Mutations in an antibody Fv against a valyl-tRNA synthetase domain

The target was the valyl-tRNA synthetase tRNA-binding arm domain-containing protein from the Terrabacteria group.

Target sequence: MLFMDRAELERELDRLKEELEDIKLERYFMLEKTSIHVPGHLRNKYDKEIGKIENRIEKVETELSLLL

Starting Fv, with VH and VL each numbered sequentially: VH: EVQLVESGGGLVQPGGSLRLSCAASGFTKPLRYMHWVRQAPGKGLEWVAYIDTRFDDTSYADSVKGRFTISADTSKNTAYLQMNSLRAEDTAVYYCARDEFRRDVFAIFPYWGQGTLVTVSS VL: DIQMTQSPSSLSASVGDRVTITCRASQSTNADVAWYQQKPGKAPKLLIYSDSILESGVPSRFSGSRSGTDFTLTISSLQPEDFATYYCQQQDPYRWTFGQGTKVEIK

All structures and binding effects described here were computed, not measured, and remain predictions however plausible they seem.

1. The first step combined VH F101W and R103N in CDR-H3. Phe101 had rested on target Asp22, Leu25, Glu26 and Phe29, while Arg103 paired with Glu18 and Asp22 and lay against Leu25. When modeled, these mutations appeared to impair binding, and the starting design remained the parent sequence. No reliable pose emerged, but losing a positive charge beside acidic residues, or crowding by tryptophan, could have been responsible.

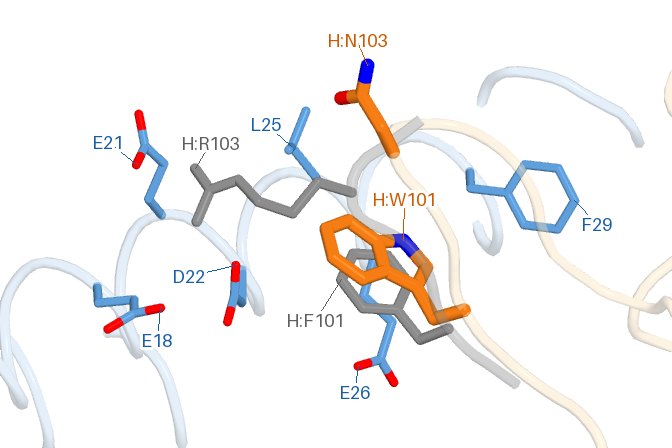
VH F101W and R103N near target Glu18, Asp22, Leu25 and Phe29, with old side chains gray, new ones orange and target residues blue. These views use one predicted model apiece and draw its polar contacts as dashes; only those that persist from model to model count as bonds in the text.

2. VH F55Y was paired with VL D32E. Phe55, in CDR-H2, had packed against target Lys45, Tyr46 and Glu49, and Asp32, in CDR-L1, formed a salt bridge with Lys33. The prediction was that binding would weaken if these mutations were introduced. The variant could not be placed with confidence, so whether the added hydroxyl or the longer acid fitted poorly stayed unresolved.

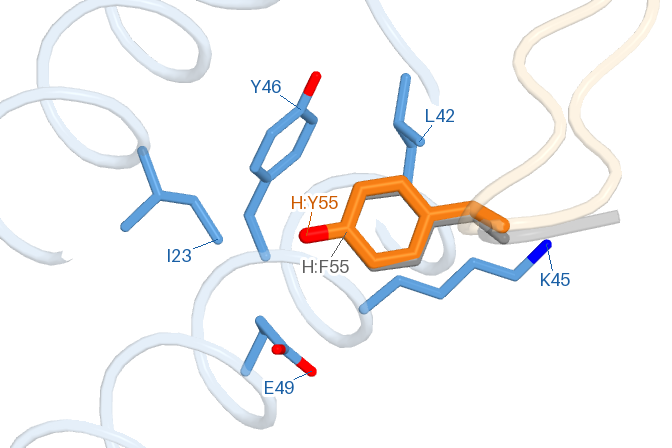
VH F55Y beside target Leu42, Lys45, Tyr46 and Glu49.

3. Next came VH R32D, F55H and D56L. Arg32, in CDR-H1, had paired with target Glu26, Phe55 lay on the helix bearing Lys45 and Tyr46, and Asp56 only grazed Lys45. The variant was predicted to bind far less tightly than the parent sequence. Its pose was uncertain, though an aspartate near Glu26 would invite repulsion, and histidine offers less nonpolar surface than phenylalanine.

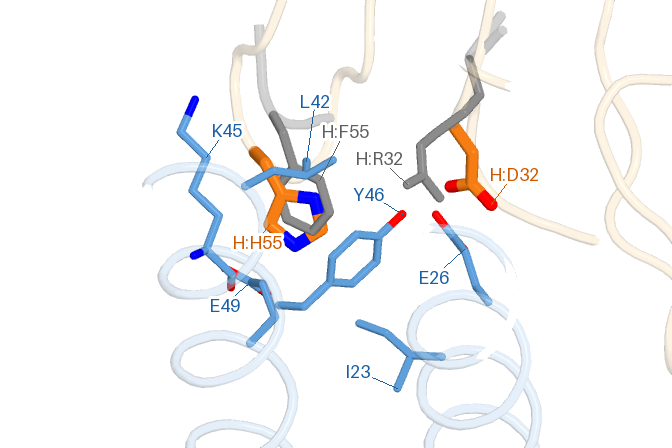
VH F55H and R32D with target Glu26, Lys45, Tyr46 and Glu49.

4. This step made VH R32K, R54E and V105I. Arg32 had formed a salt bridge with target Glu26, Arg54 in CDR-H2 did so with Glu19 and Glu49, and Val105 in CDR-H3 brushed Phe29. Owing to these mutations, the modeled complex weakened. There was no dependable pose to inspect, but reversing a charge among glutamates seemed the likeliest cause.

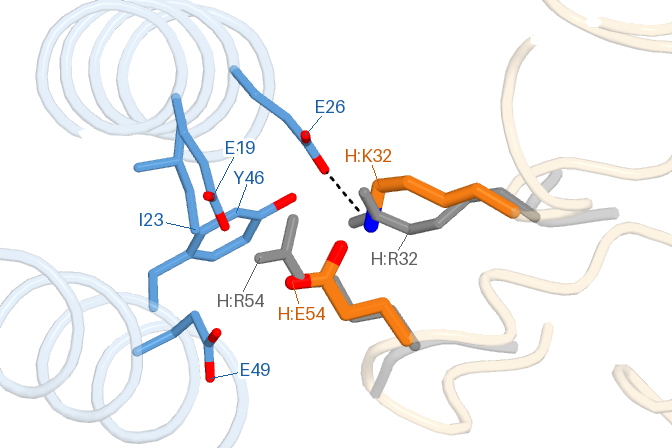
VH R54E and R32K near target Glu19, Glu26 and Glu49.

5. VH D52N, V105S and F106T were introduced together. Asp52, in CDR-H2, had no lasting target contact, Val105 skimmed target Phe29, and Phe106 covered Phe29 and Met30. In the model they appeared to enhance binding, and the variant became the parent sequence. Asn52 hydrogen-bonded to Glu26, Ser105 still skimmed Phe29, and Thr106 packed on that ring. VH Tyr50 now reached Met30, although VH Arg32 lost its salt bridge. Removing a negative charge near Glu26 may have helped, as may the room left by the smaller residue 106.

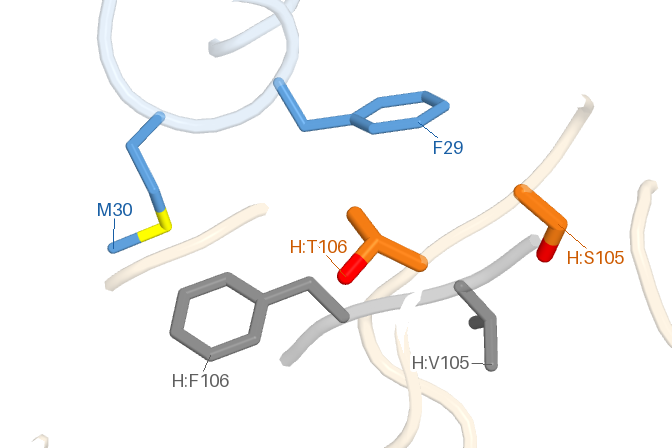
VH F106T and V105S beside target Phe29 and Met30.

6. VH Y50F was combined with VL R95L. Tyr50, in CDR-H2, had lain against target Met30, while Arg95, in CDR-L3, hydrogen-bonded to Ser35 and packed on Ile36. With these mutations, binding was expected to improve, and both were carried forward. Phe50 kept Met30, Leu95 kept Ile36 without the hydrogen bond, and VL Asp92 gained packing on Thr34. Each mutation removed a polar group beside a hydrophobic target residue, which plausibly made burial less costly.

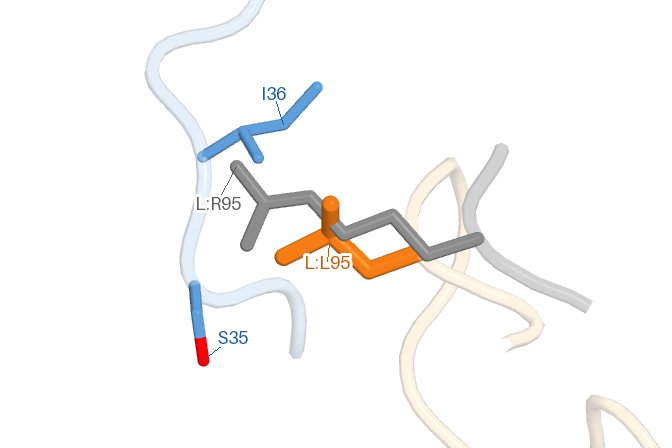
VL R95L next to target Ser35 and Ile36.

7. The mutations here were VH Y33I and F109K with VL Y94M. Tyr33, in CDR-H1, had hydrogen-bonded to and packed on target Glu26, Phe109 made no steady target contact, and Tyr94, in CDR-L3, touched Met30 and Ile36. The variant was predicted to bind far more tightly and became the parent sequence. Ile33 and Met94 both packed on Met30, while Lys109 stayed clear of the target. Elsewhere, VH Lys29 met Asp22, VH Arg54 met Tyr46 and VH Asp57 paired with Lys45, though VH Asn52 let go of Glu26. A snugger nonpolar enclosure of Met30 was a reasonable explanation, but no single mutation could be credited.

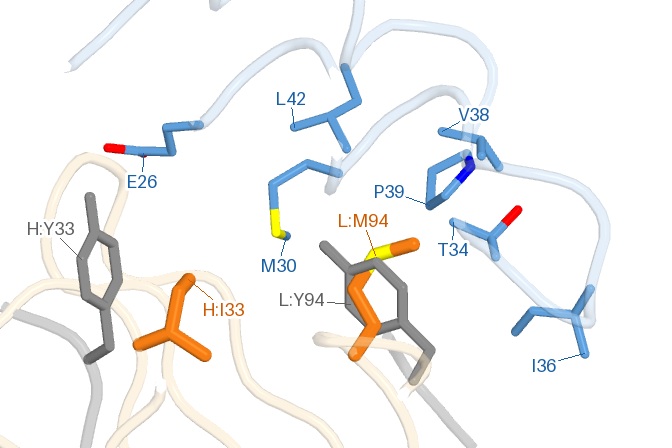
VL Y94M and VH Y33I around target Glu26, Met30 and Ile36.

8. VH R54K, D57S and A107R followed. Arg54 had paired with target Glu26 while lying on Ile23 and Tyr46, Asp57 paired with Lys45, and Ala107 was at the edge of Phe29. These mutations greatly weakened the computed complex. Lys54 packed only on Glu49, Ser57 lost touch with the target, and Arg107 remained marginal. The lost CDR-H2 salt bridges probably mattered, suggesting that positive charge alone could not replace arginine's reach and flat guanidinium group.

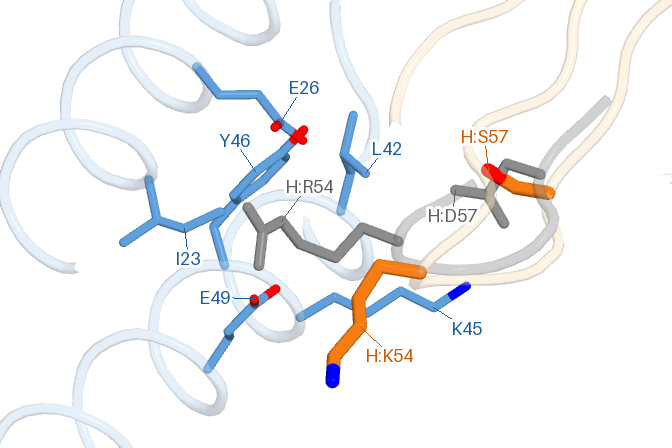
VH R54K and D57S with target Ile23, Glu26, Lys45, Tyr46 and Glu49.

9. This step comprised VH K29F, F50I and I108L. Lys29, in CDR-H1, had formed a salt bridge with target Asp22, Phe50 rested on Met30, and Ile108, in CDR-H3, on Phe29. As modeled, the set appeared to impair binding and was dropped. Leu108 retained its packing, but VH Phe29 touched Asp22 with no charge to offer, and Ile50 no longer held Met30. Position 50 seemed to need the reach of a ring, although the lost ion pair could equally have been the cause.

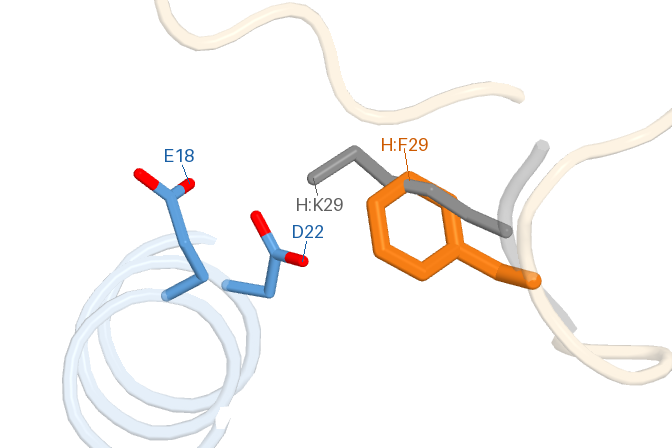
VH K29F near target Glu18 and Asp22.

10. VH R32N and R103Y were tried with VL A31L. Arg32 had only grazed target Glu26, Arg103 paired with Glu18 and Asp22 while lying along Glu21 and Leu25, and Ala31, in CDR-L1, touched Thr34. Binding was predicted to weaken with these mutations in place. Asn32 hydrogen-bonded to Glu26 and Leu31 packed on Lys33 and Thr34, but Tyr103 kept only Leu25. The new contacts apparently did not make up for leaving the acidic patch without its arginine.

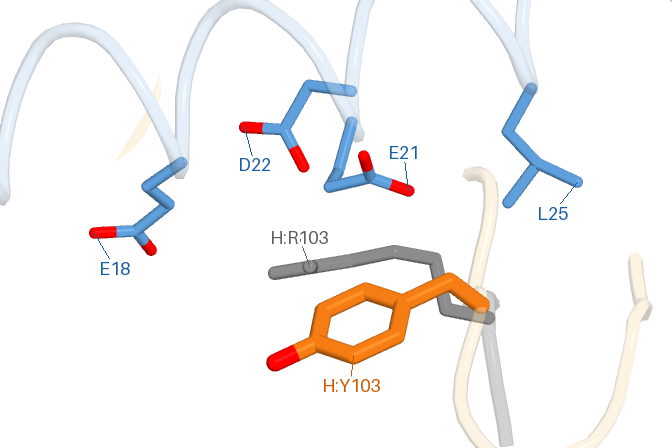
VH R103Y beside target Glu18, Glu21, Asp22 and Leu25.

11. VH R54Y was paired with VH T106S. Arg54 had spanned target Ile23, Glu26 and Tyr46, and Thr106 by now leaned on Tyr28. The modeled variant bound less tightly than the parent sequence. Tyr54 hydrogen-bonded to and packed on Glu49 instead, while Ser106 left Tyr28 and just brushed Phe29. VH Arg32 picked up Glu26, but this presumably did not offset the loss of Arg54's contacts or threonine's methyl group.

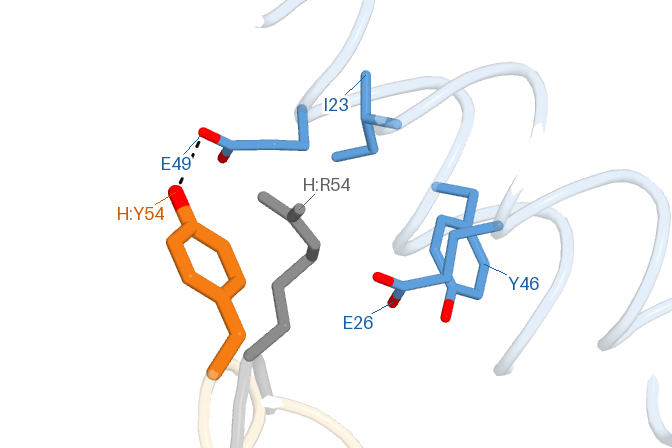
VH R54Y among target Ile23, Glu26, Tyr46 and Glu49.

12. Next were VH R103G and VL P93N. Arg103 had engaged target Glu18, Asp22, Glu21 and Leu25, and Pro93, in CDR-L3, sat against Met30. Owing to this pair, the predicted complex weakened sharply. Gly103 made only glancing contact with Leu25, as did Asn93 with Met30 and Lys33. Charge pairing and nonpolar packing were lost together, and both loops may have become more flexible.

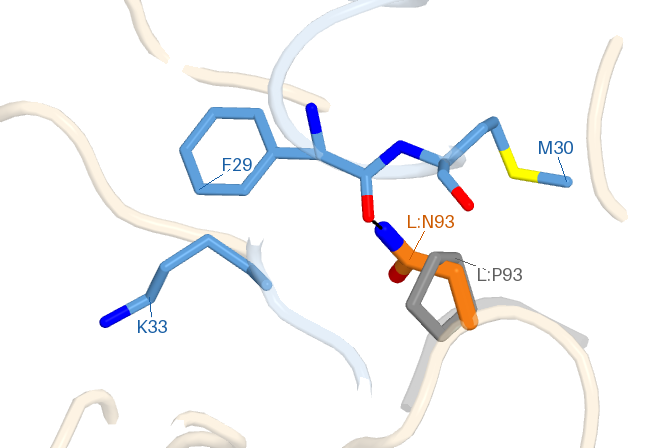
VL P93N near target Phe29, Met30 and Lys33.

13. VH K29R was combined with VL N30D and A31L. Lys29 had paired with target Asp22, Asn30 in CDR-L1 made hydrogen bonds involving the backbone along Glu32, Lys33 and Thr34, and Ala31 touched Thr34. Modeling suggested that these mutations impaired binding. Arg29 preserved the salt bridge and Leu31 added packing on Lys33, but Asp30 kept only the bond to Lys33. Aspartate cannot donate a side-chain hydrogen bond to a backbone carbonyl as asparagine can, and the bulkier leucine may also have shifted the loop.

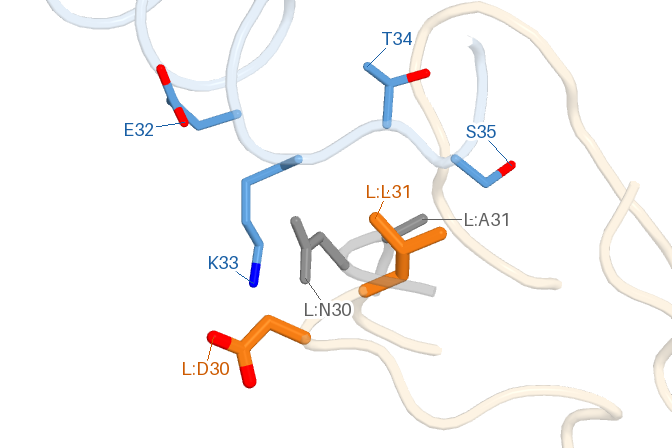
VL A31L and N30D along target Glu32, Lys33, Thr34 and Ser35.

14. This step made VH R102E and R103P with VL D92P. Arg102 had brushed target Leu25, Arg103 held Glu18 and Asp22, and Asp92, in CDR-L3, packed on Thr34 and hydrogen-bonded to the side chain and backbone of Ser35. Binding was expected to fall steeply if they were introduced. Neither Glu102 nor Pro103 kept a steady contact, and Pro92 retained only Thr34. CDR-H3 had become more negative opposite an acidic helix, and proline could not reproduce the bonds to Ser35, so both chains probably suffered.

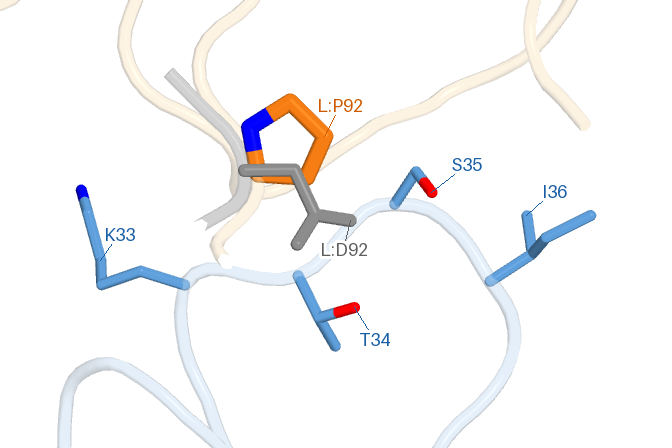
VL D92P against target Lys33, Thr34, Ser35 and Ile36.

15. VH R54Q and F55L were combined with VL N30I. Arg54 had contacted target Ile23, Glu26 and Tyr46, Phe55 covered Leu42, Lys45, Tyr46 and Glu49, and Asn30 bonded along Glu32 to Thr34. The variant was predicted to bind less tightly than the parent sequence, which was retained. Gln54 hardly reached Glu49, while Leu55 kept most of the packing but lost Leu42. Ile30 packed on Lys33 and Thr34 and made backbone hydrogen bonds with Lys33 and Ser35, giving up those to Glu32 and Thr34. Losing Arg54 was again a likely contributor.

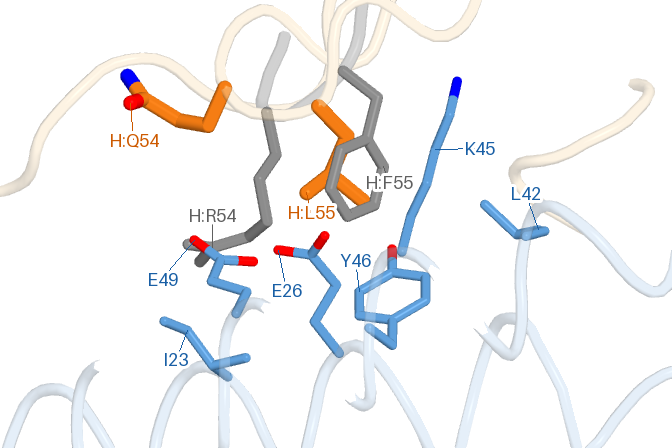
VH F55L and R54Q with target Ile23, Glu26, Leu42, Lys45 and Tyr46.

The best design was the one from step 7, with a confidently modeled interface and far better predicted binding than the start. It carried VH Y33I, Y50F, D52N, V105S, F106T and F109K, and VL Y94M and R95L.

Final sequence: VH: EVQLVESGGGLVQPGGSLRLSCAASGFTKPLRIMHWVRQAPGKGLEWVAFINTRFDDTSYADSVKGRFTISADTSKNTAYLQMNSLRAEDTAVYYCARDEFRRDSTAIKPYWGQGTLVTVSS VL: DIQMTQSPSSLSASVGDRVTITCRASQSTNADVAWYQQKPGKAPKLLIYSDSILESGVPSRFSGSRSGTDFTLTISSLQPEDFATYYCQQQDPMLWTFGQGTKVEIK

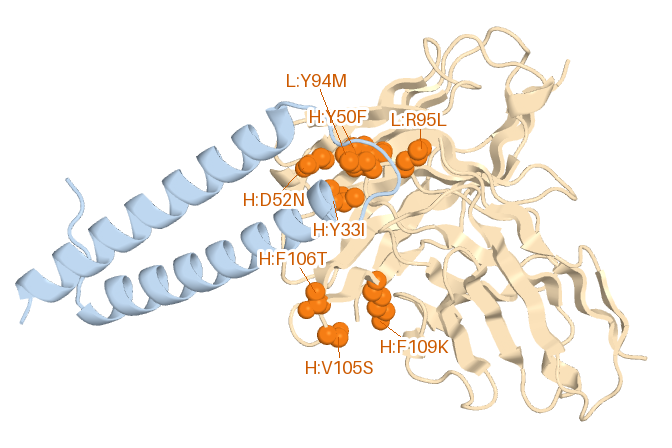
The whole final complex, with the target pale blue, the binder pale orange and side chains that differ from the start as orange spheres.

Because mutations always came in groups, the preferences at single positions were inferences. The predictions favored positive side chains along the target's acidic helix: VH Arg103 for Glu18 and Asp22, VH Lys29 for Asp22, and VH Arg54 for Glu26. They favored nonpolar packing beside these, with VH Ile33 and Phe50 and VL Pro93 and Met94 around target Met30, VH Phe101 and Ile108 on target Phe29, and the compact VH Thr106 on Tyr28.

On the other helix, the models favored VH Phe55 across target Leu42, Lys45 and Tyr46, with VH Asp57 pairing with Lys45. The target loop around Lys33 to Ser35 was best served by short polar residues, namely VL Asn30, Asp32 and Asp92, with a small alanine at VL 31. The predictions argued against replacing VH Arg54 or Arg103, even with lysine at position 54, against adding negative charge opposite the acidic helix, and against surrendering either the packing on Met30 or the hydrogen bonds to the target loop.